# Mutations at the interface of an antibody Fv and rubredoxin

The starting design was an antibody Fv set against rubredoxin from Euryarchaeota, with both chains touching the target. All structures and outcomes described here were computed, and none was measured in an assay.

Target sequence: MVKAATTAKKGSVKKKTATAGKKSATAKKEGAALMRYKCRVCGYVYSPLRGEPHNGIPAGTPFEDLPETYLCPVCGFQGKGKVGKWGFDEWRPTRYVCSMCDYIYDEKRGEPHHGIKPGTKFEDLPEDYVCPVCATDPKIVLRYGNVVKQGFSPLYE

Starting design: VH: QVQLVQSGAEVKKPGASVKVSCKASGYIFTDFYINWMRQAPGQGLEWMGWIDAYNGNTKYADKFQGRVTFTLDTSISTAYMELSRLRSDDTAVYYCARSRGDTRKLLYWGQGTLVTVSS VL: DVVMTQSPLSLPVTLGQPASISCRSSQSLEDAERGILLHWYLQKPGQSPQLLIYKASERASGVPDRFSGSGSGTDFTLKISRVEAEDVGVYYCMQALELPLTFGQGTKLEIK

Numbering is sequential along each chain rather than by an antibody scheme. Heavy-chain R98, R100, K105 and L107 of CDR-H3 gathered around target C101 and D102, while CDR-H1 lay against target I104 and R109. Light-chain E33 formed salt bridges with target R36 and R50, and light-chain Y54 and S61 met target S99 and M100. Each mutant was built on, and compared with, the best design so far, called the baseline.

## Heavy-chain D31->E + D102->H

Heavy-chain D31, in CDR-H1, formed salt bridges with target R95 and R109 and lay against I104. Heavy-chain D102, in CDR-H3, only grazed target L155. In predicted binding, the two mutations made the design far inferior to the baseline. The mutant could not be placed reliably, so its contacts offered no explanation, and neither mutation could be blamed alone.

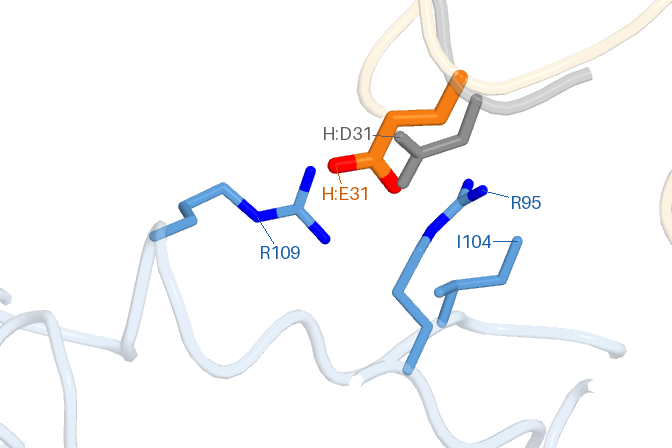
Heavy-chain D31->E overlaid on the earlier pose, with the old side chain gray, the new one orange, and target R95, I104 and R109 blue. Each close-up shows one of several predicted models, with close polar atoms joined by dashes; the discussion ignores those that don't recur across predictions.

## Light-chain R59->W

Light-chain R59, in CDR-L2, had no stable contact with the target. The tryptophan mutant showed a gain in predicted affinity and became the baseline. The new ring rested on target V2, and neighbouring light-chain E58 gained a salt bridge with target K9. Removing a positive charge near the target's lysine-rich N-terminus may have mattered more than adding the ring.

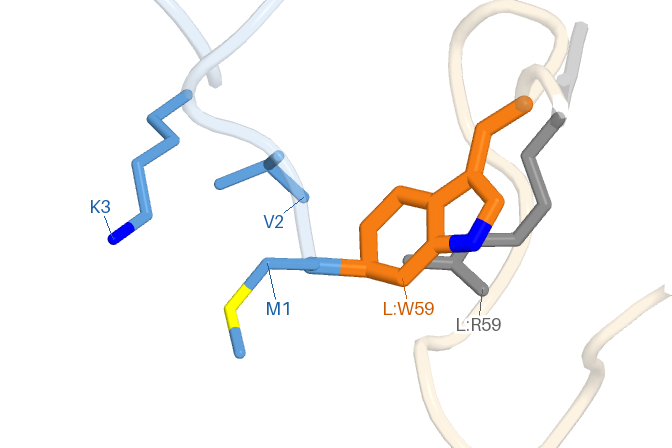
Light-chain R59->W beside target M1, V2 and K3.

## Heavy-chain D102->M + light-chain E58->W

These mutations replaced two acids: heavy-chain D102, which brushed target L155, and light-chain E58, which paired with target K9. Predicted binding was greatly reduced. The methionine met target Y156 and the tryptophan met K3 and Y144, but the pose shifted. Heavy-chain R100 left target V97 and D102 and approached the like-charged R95. The new hydrophobic contacts probably did not repay this rearrangement.

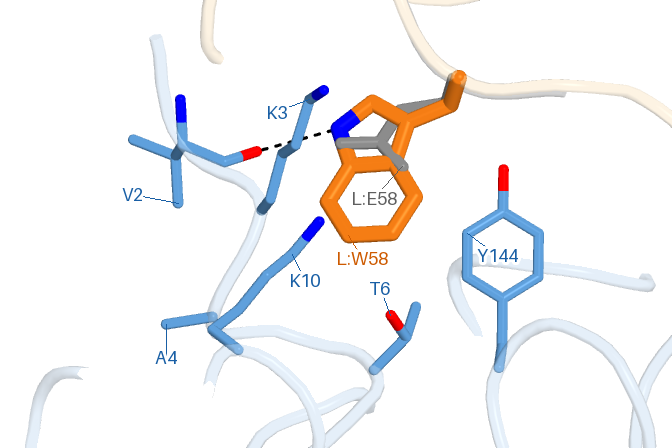
Light-chain E58->W near target V2, K3 and Y144, with the old binder overlaid on the new pose.

## Heavy-chain F32->H + R100->T

Heavy-chain F32, in CDR-H1, lay against target D102 and I104, while heavy-chain R100 touched target V97 and formed a salt bridge with D102. The sequence containing both mutations was predicted to bind more tightly and became the baseline.

In a shifted pose, the histidine kept the contact with target I104 and hydrogen-bonded to the backbone of target D102, a residue the threonine also touched. Contacts formed elsewhere with target I140, L155 and Y156, while the bridge to K9 disappeared. A polar ring and a shorter CDR-H3 side chain may together have let the Fv settle better, although their contributions were not separated.

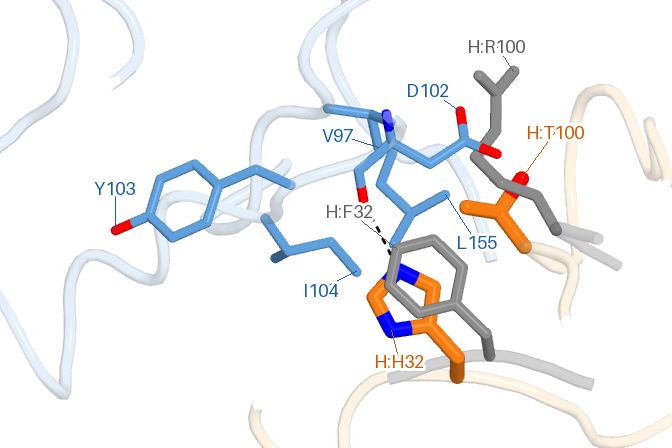
Heavy-chain F32->H + R100->T with target V97, D102, Y103, I104 and L155.

## Heavy-chain L107->F + light-chain D31->W

Heavy-chain L107 sat against target C101, and light-chain D31, in CDR-L1, formed a salt bridge with target R50. Once both aromatics were in the sequence, computed affinity was much lower. The phenylalanine only skimmed target M100 and C101, the tryptophan lay on R50, and light-chain E33 lost its bridge to target R36. Poorer packing, lost charge pairing or both could have been responsible.

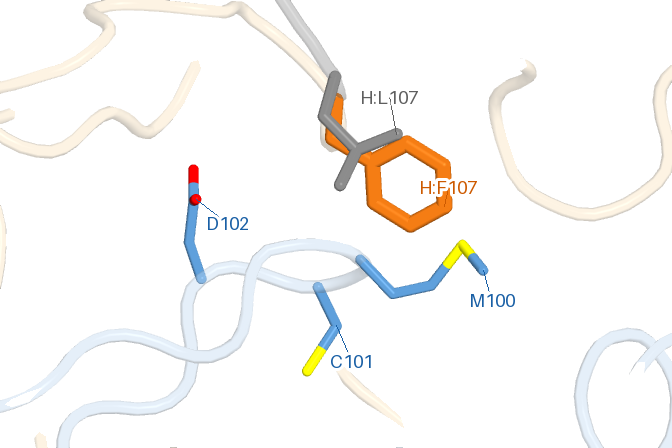
Heavy-chain L107->F with target M100, C101 and D102.

## Heavy-chain D31->L

Heavy-chain D31 now touched target I104 and paired with R109, though it also lay near the acidic D106. Versus the baseline, the leucine mutant was predicted to bind far worse. No dependable pose emerged. Because leucine cannot form a salt bridge, the pairing with target R109 plausibly outweighed any repulsion from D106.

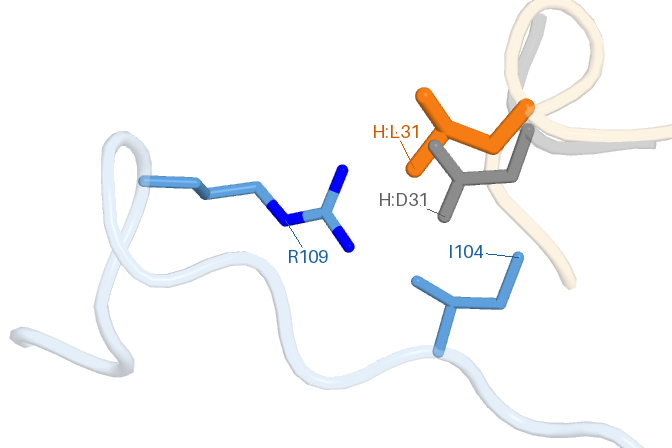
Heavy-chain D31->L overlaid on the earlier pose, with target I104 and R109.

## Light-chain E33->Y

Light-chain E33, in CDR-L1, paired with target R36, hydrogen-bonded to S47 and touched L49, R50 and Y156. In modelled binding, tyrosine left the design on par with the baseline, and it was not kept. The ring lay against the same residues and hydrogen-bonded to the backbone of target L49, apparently making up for the lost salt bridge.

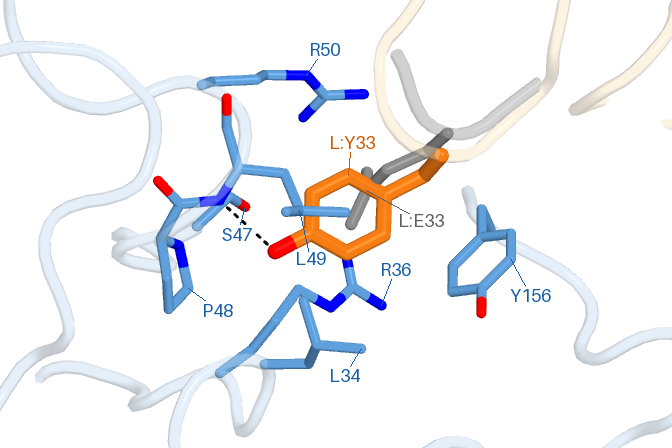
Light-chain E33->Y among target R36, S47, L49, R50 and Y156.

## Light-chain Y54->M

Light-chain Y54, a framework residue, rested on target S99 and hydrogen-bonded to its backbone. The methionine mutant showed essentially no change in predicted affinity and was set aside. Methionine touched target M100 instead, and light-chain D65 gained a salt bridge with target R143, which perhaps offset the missing hydrogen bond.

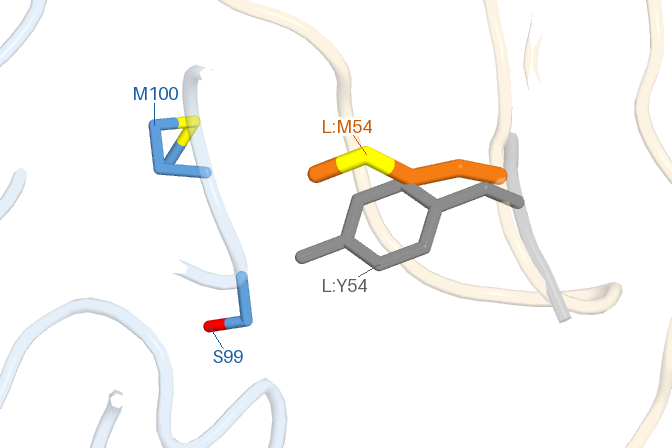
Light-chain Y54->M beside target S99 and M100.

## Light-chain A32->F

Light-chain A32, in CDR-L1, lay against target L49 and R50. Predicted binding after the mutation to phenylalanine was about the same, and the baseline stood. The ring made only glancing contact with target R50, so its extra bulk seemed to find little surface to cover.

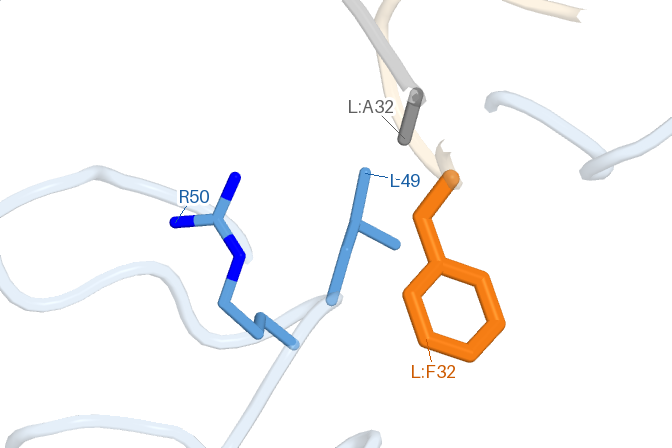
Light-chain A32->F beside target L49 and R50.

## Heavy-chain L107->E

This mutation put an acid where heavy-chain L107 met target C101. The sequence containing it was predicted to bind much more loosely. Its pose was too uncertain to interpret, but burying a charge at a nonpolar contact, next to the acidic target D102, would probably have been costly.

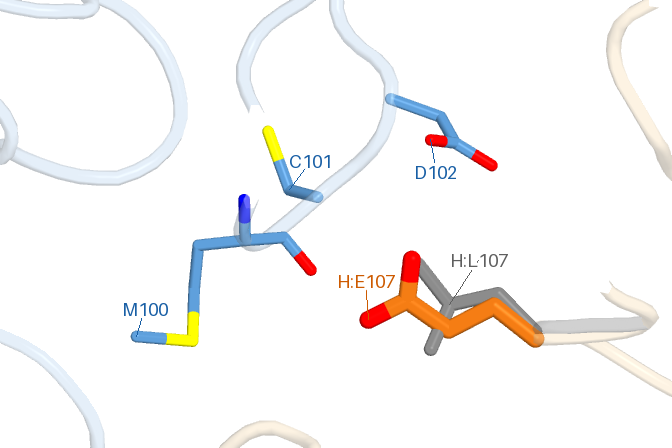
Heavy-chain L107->E overlaid on the earlier pose, with target M100, C101 and D102.

## Heavy-chain K105->L

Heavy-chain K105 formed a salt bridge with target D102. Once leucine took its place, expected affinity was far lower. The leucine scarcely reached that aspartate, and the pose shifted. With heavy-chain R100 already gone, the lysine had been the aspartate's remaining charged partner and likely anchored the loop.

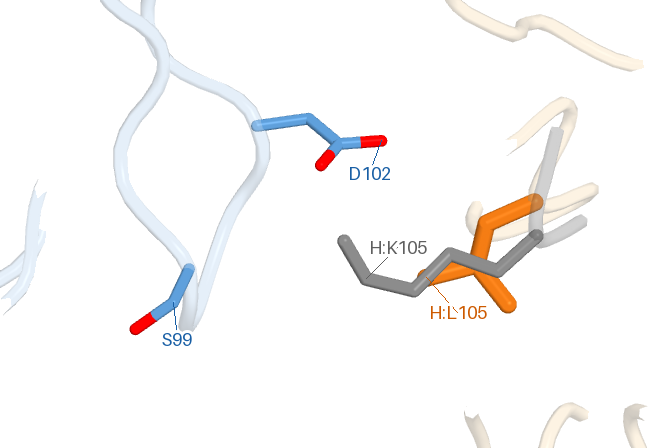
Heavy-chain K105->L with target S99 and D102.

## Heavy-chain T100->A + light-chain E33->K

Heavy-chain T100 touched target D102, while light-chain E33 paired with target R36 and lay against S47, L49, R50 and Y156. Versus the baseline, the double mutant was computed to bind far worse. It gave no trustworthy pose. A lysine between the target arginines may have been repelled, but the loss of threonine could also have contributed.

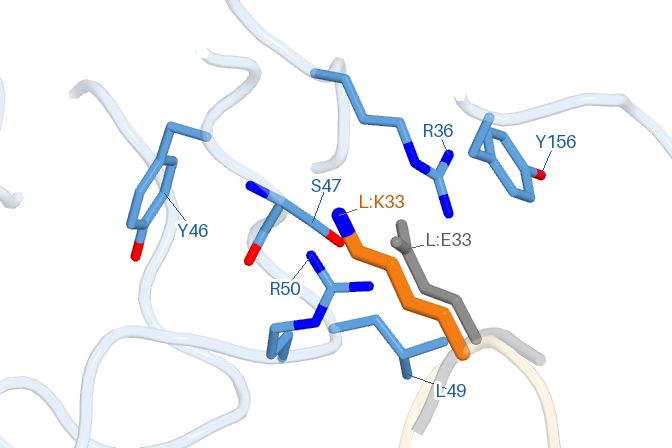
Light-chain E33->K overlaid on the earlier pose, with target R36, S47, L49, R50 and Y156.

## Heavy-chain I28->Y

Heavy-chain I28, in CDR-H1, leaned on target R109. In predicted binding, tyrosine left the design level with the baseline, so isoleucine stayed. The ring leaned on the same arginine, suggesting that either side chain supplied enough surface.

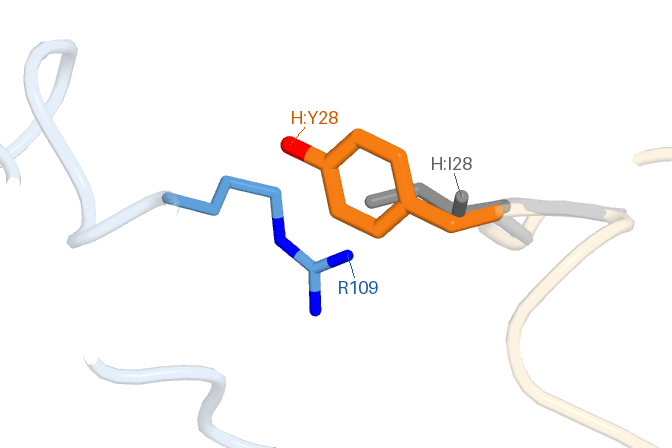
Heavy-chain I28->Y beside target R109.

## Light-chain W59->Q

In the current baseline, light-chain W59 no longer held a steady contact with the target. The glutamine mutant showed no appreciable change in computed affinity, and tryptophan was retained. Glutamine hydrogen-bonded to target R143, which also paired with light-chain D65. This was consistent with the earlier gain having come from removing arginine.

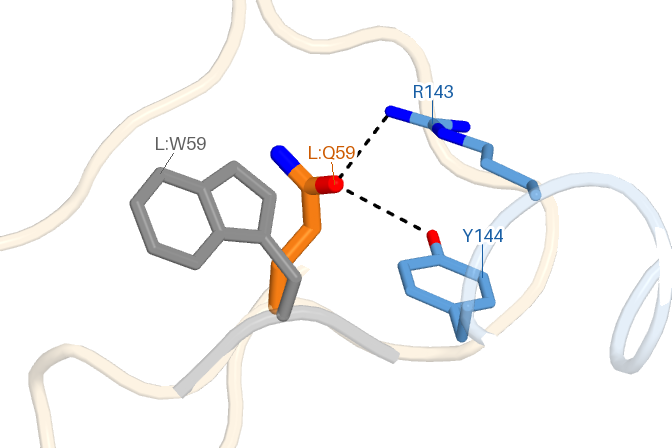
Light-chain W59->Q with target R143 and Y144.

## Light-chain E58->D

Light-chain E58, in CDR-L2, had lacked a stable partner since losing target K9. Predicted binding improved after the mutation to aspartate, and this mutant became the baseline. The aspartate lay against target K3. The shorter acid may have fitted better beside the basic N-terminus, although no salt bridge appeared.

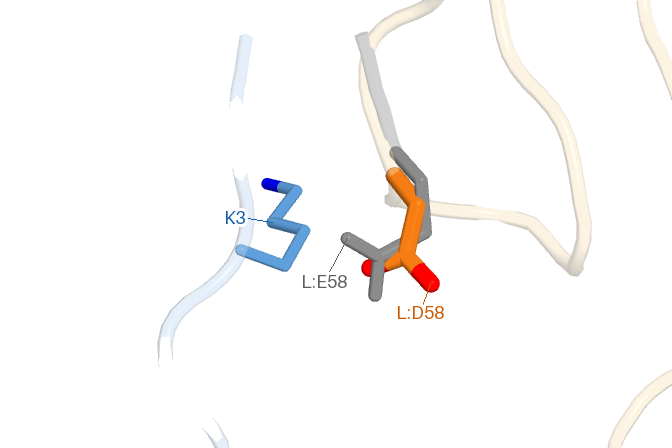
Light-chain E58->D beside target K3.

## Heavy-chain T100->R + D102->F

Heavy-chain T100 touched target D102, while heavy-chain D102 now rested on target L155 and hydrogen-bonded to the backbone of Y156. The sequence containing both mutations was predicted to bind far more loosely. The restored arginine touched target L155 and paired with E157 but came close to the like-charged R95, and the phenylalanine met S153. Heavy-chain H32 and L107 lost their packing against target I104 and D102, respectively. Repulsion and loosened central contacts probably contributed, though neither mutation was isolated.

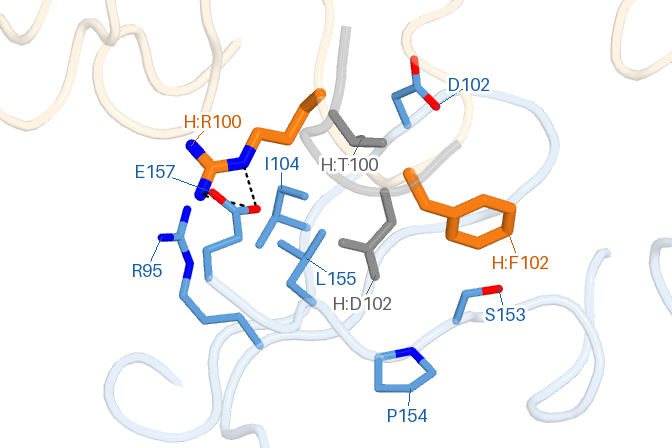
Heavy-chain T100->R + D102->F with target R95, D102, I104, S153, L155 and E157.

## Heavy-chain R98->Y

Heavy-chain R98, at the base of CDR-H3, hydrogen-bonded to the backbone of target C101. Once tyrosine replaced it, predicted affinity was much lower. The tyrosine made no lasting contact with the target, presumably because its rigid ring could not reproduce the arginine's reach and bonding geometry.

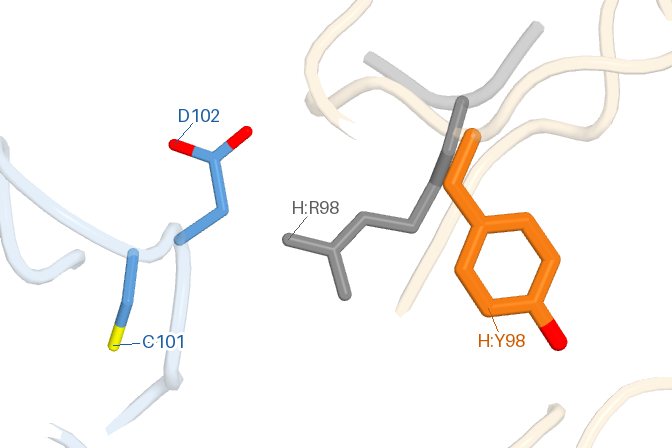
Heavy-chain R98->Y with target C101 and D102.

## Heavy-chain F32->H + R100->T with light-chain E58->D + R59->W

The best design overall carried these four mutations. It was predicted to bind far better than the starting design, and its interface was modelled with confidence.

Final design: VH: QVQLVQSGAEVKKPGASVKVSCKASGYIFTDHYINWMRQAPGQGLEWMGWIDAYNGNTKYADKFQGRVTFTLDTSISTAYMELSRLRSDDTAVYYCARSTGDTRKLLYWGQGTLVTVSS VL: DVVMTQSPLSLPVTLGQPASISCRSSQSLEDAERGILLHWYLQKPGQSPQLLIYKASDWASGVPDRFSGSGSGTDFTLKISRVEAEDVGVYYCMQALELPLTFGQGTKLEIK

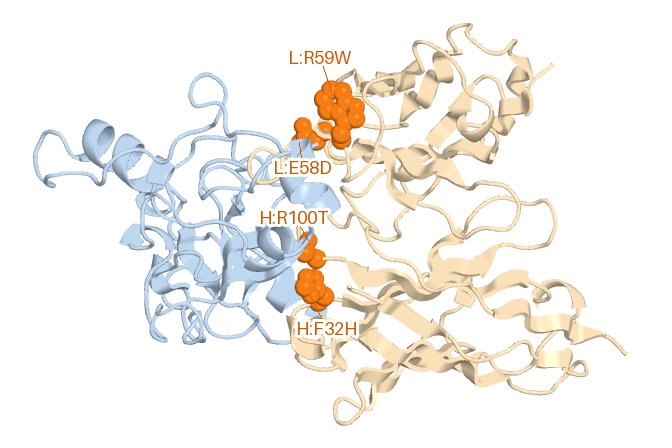
The whole final complex, with the target pale blue, the binder pale orange and the side chains that differ from the start as orange spheres.

The predictions favored an interface centred on target C101 and D102, with heavy-chain R98 donating a hydrogen bond to the target backbone, K105 supplying a positive charge and L107 providing aliphatic packing. Beside this centre, they favored aspartate at heavy-chain 31, facing target R109, and the combination of histidine at heavy-chain 32 with threonine at 100.

On the light chain, which faced basic parts of the target, they favored aspartate at 58 and an uncharged residue at 59. Light-chain 33 accepted glutamate or tyrosine, and the alternatives tried at light-chain 32 and 54 and heavy-chain 28 made little difference.

The predictions argued against trading the heavy-chain salt bridges for leucine, placing an acid at heavy-chain 107 or replacing heavy-chain R98 with an aromatic ring. Replacing heavy-chain D102, or introducing light-chain W31, K33 or W58, was also disfavored, although that evidence came only from double mutants.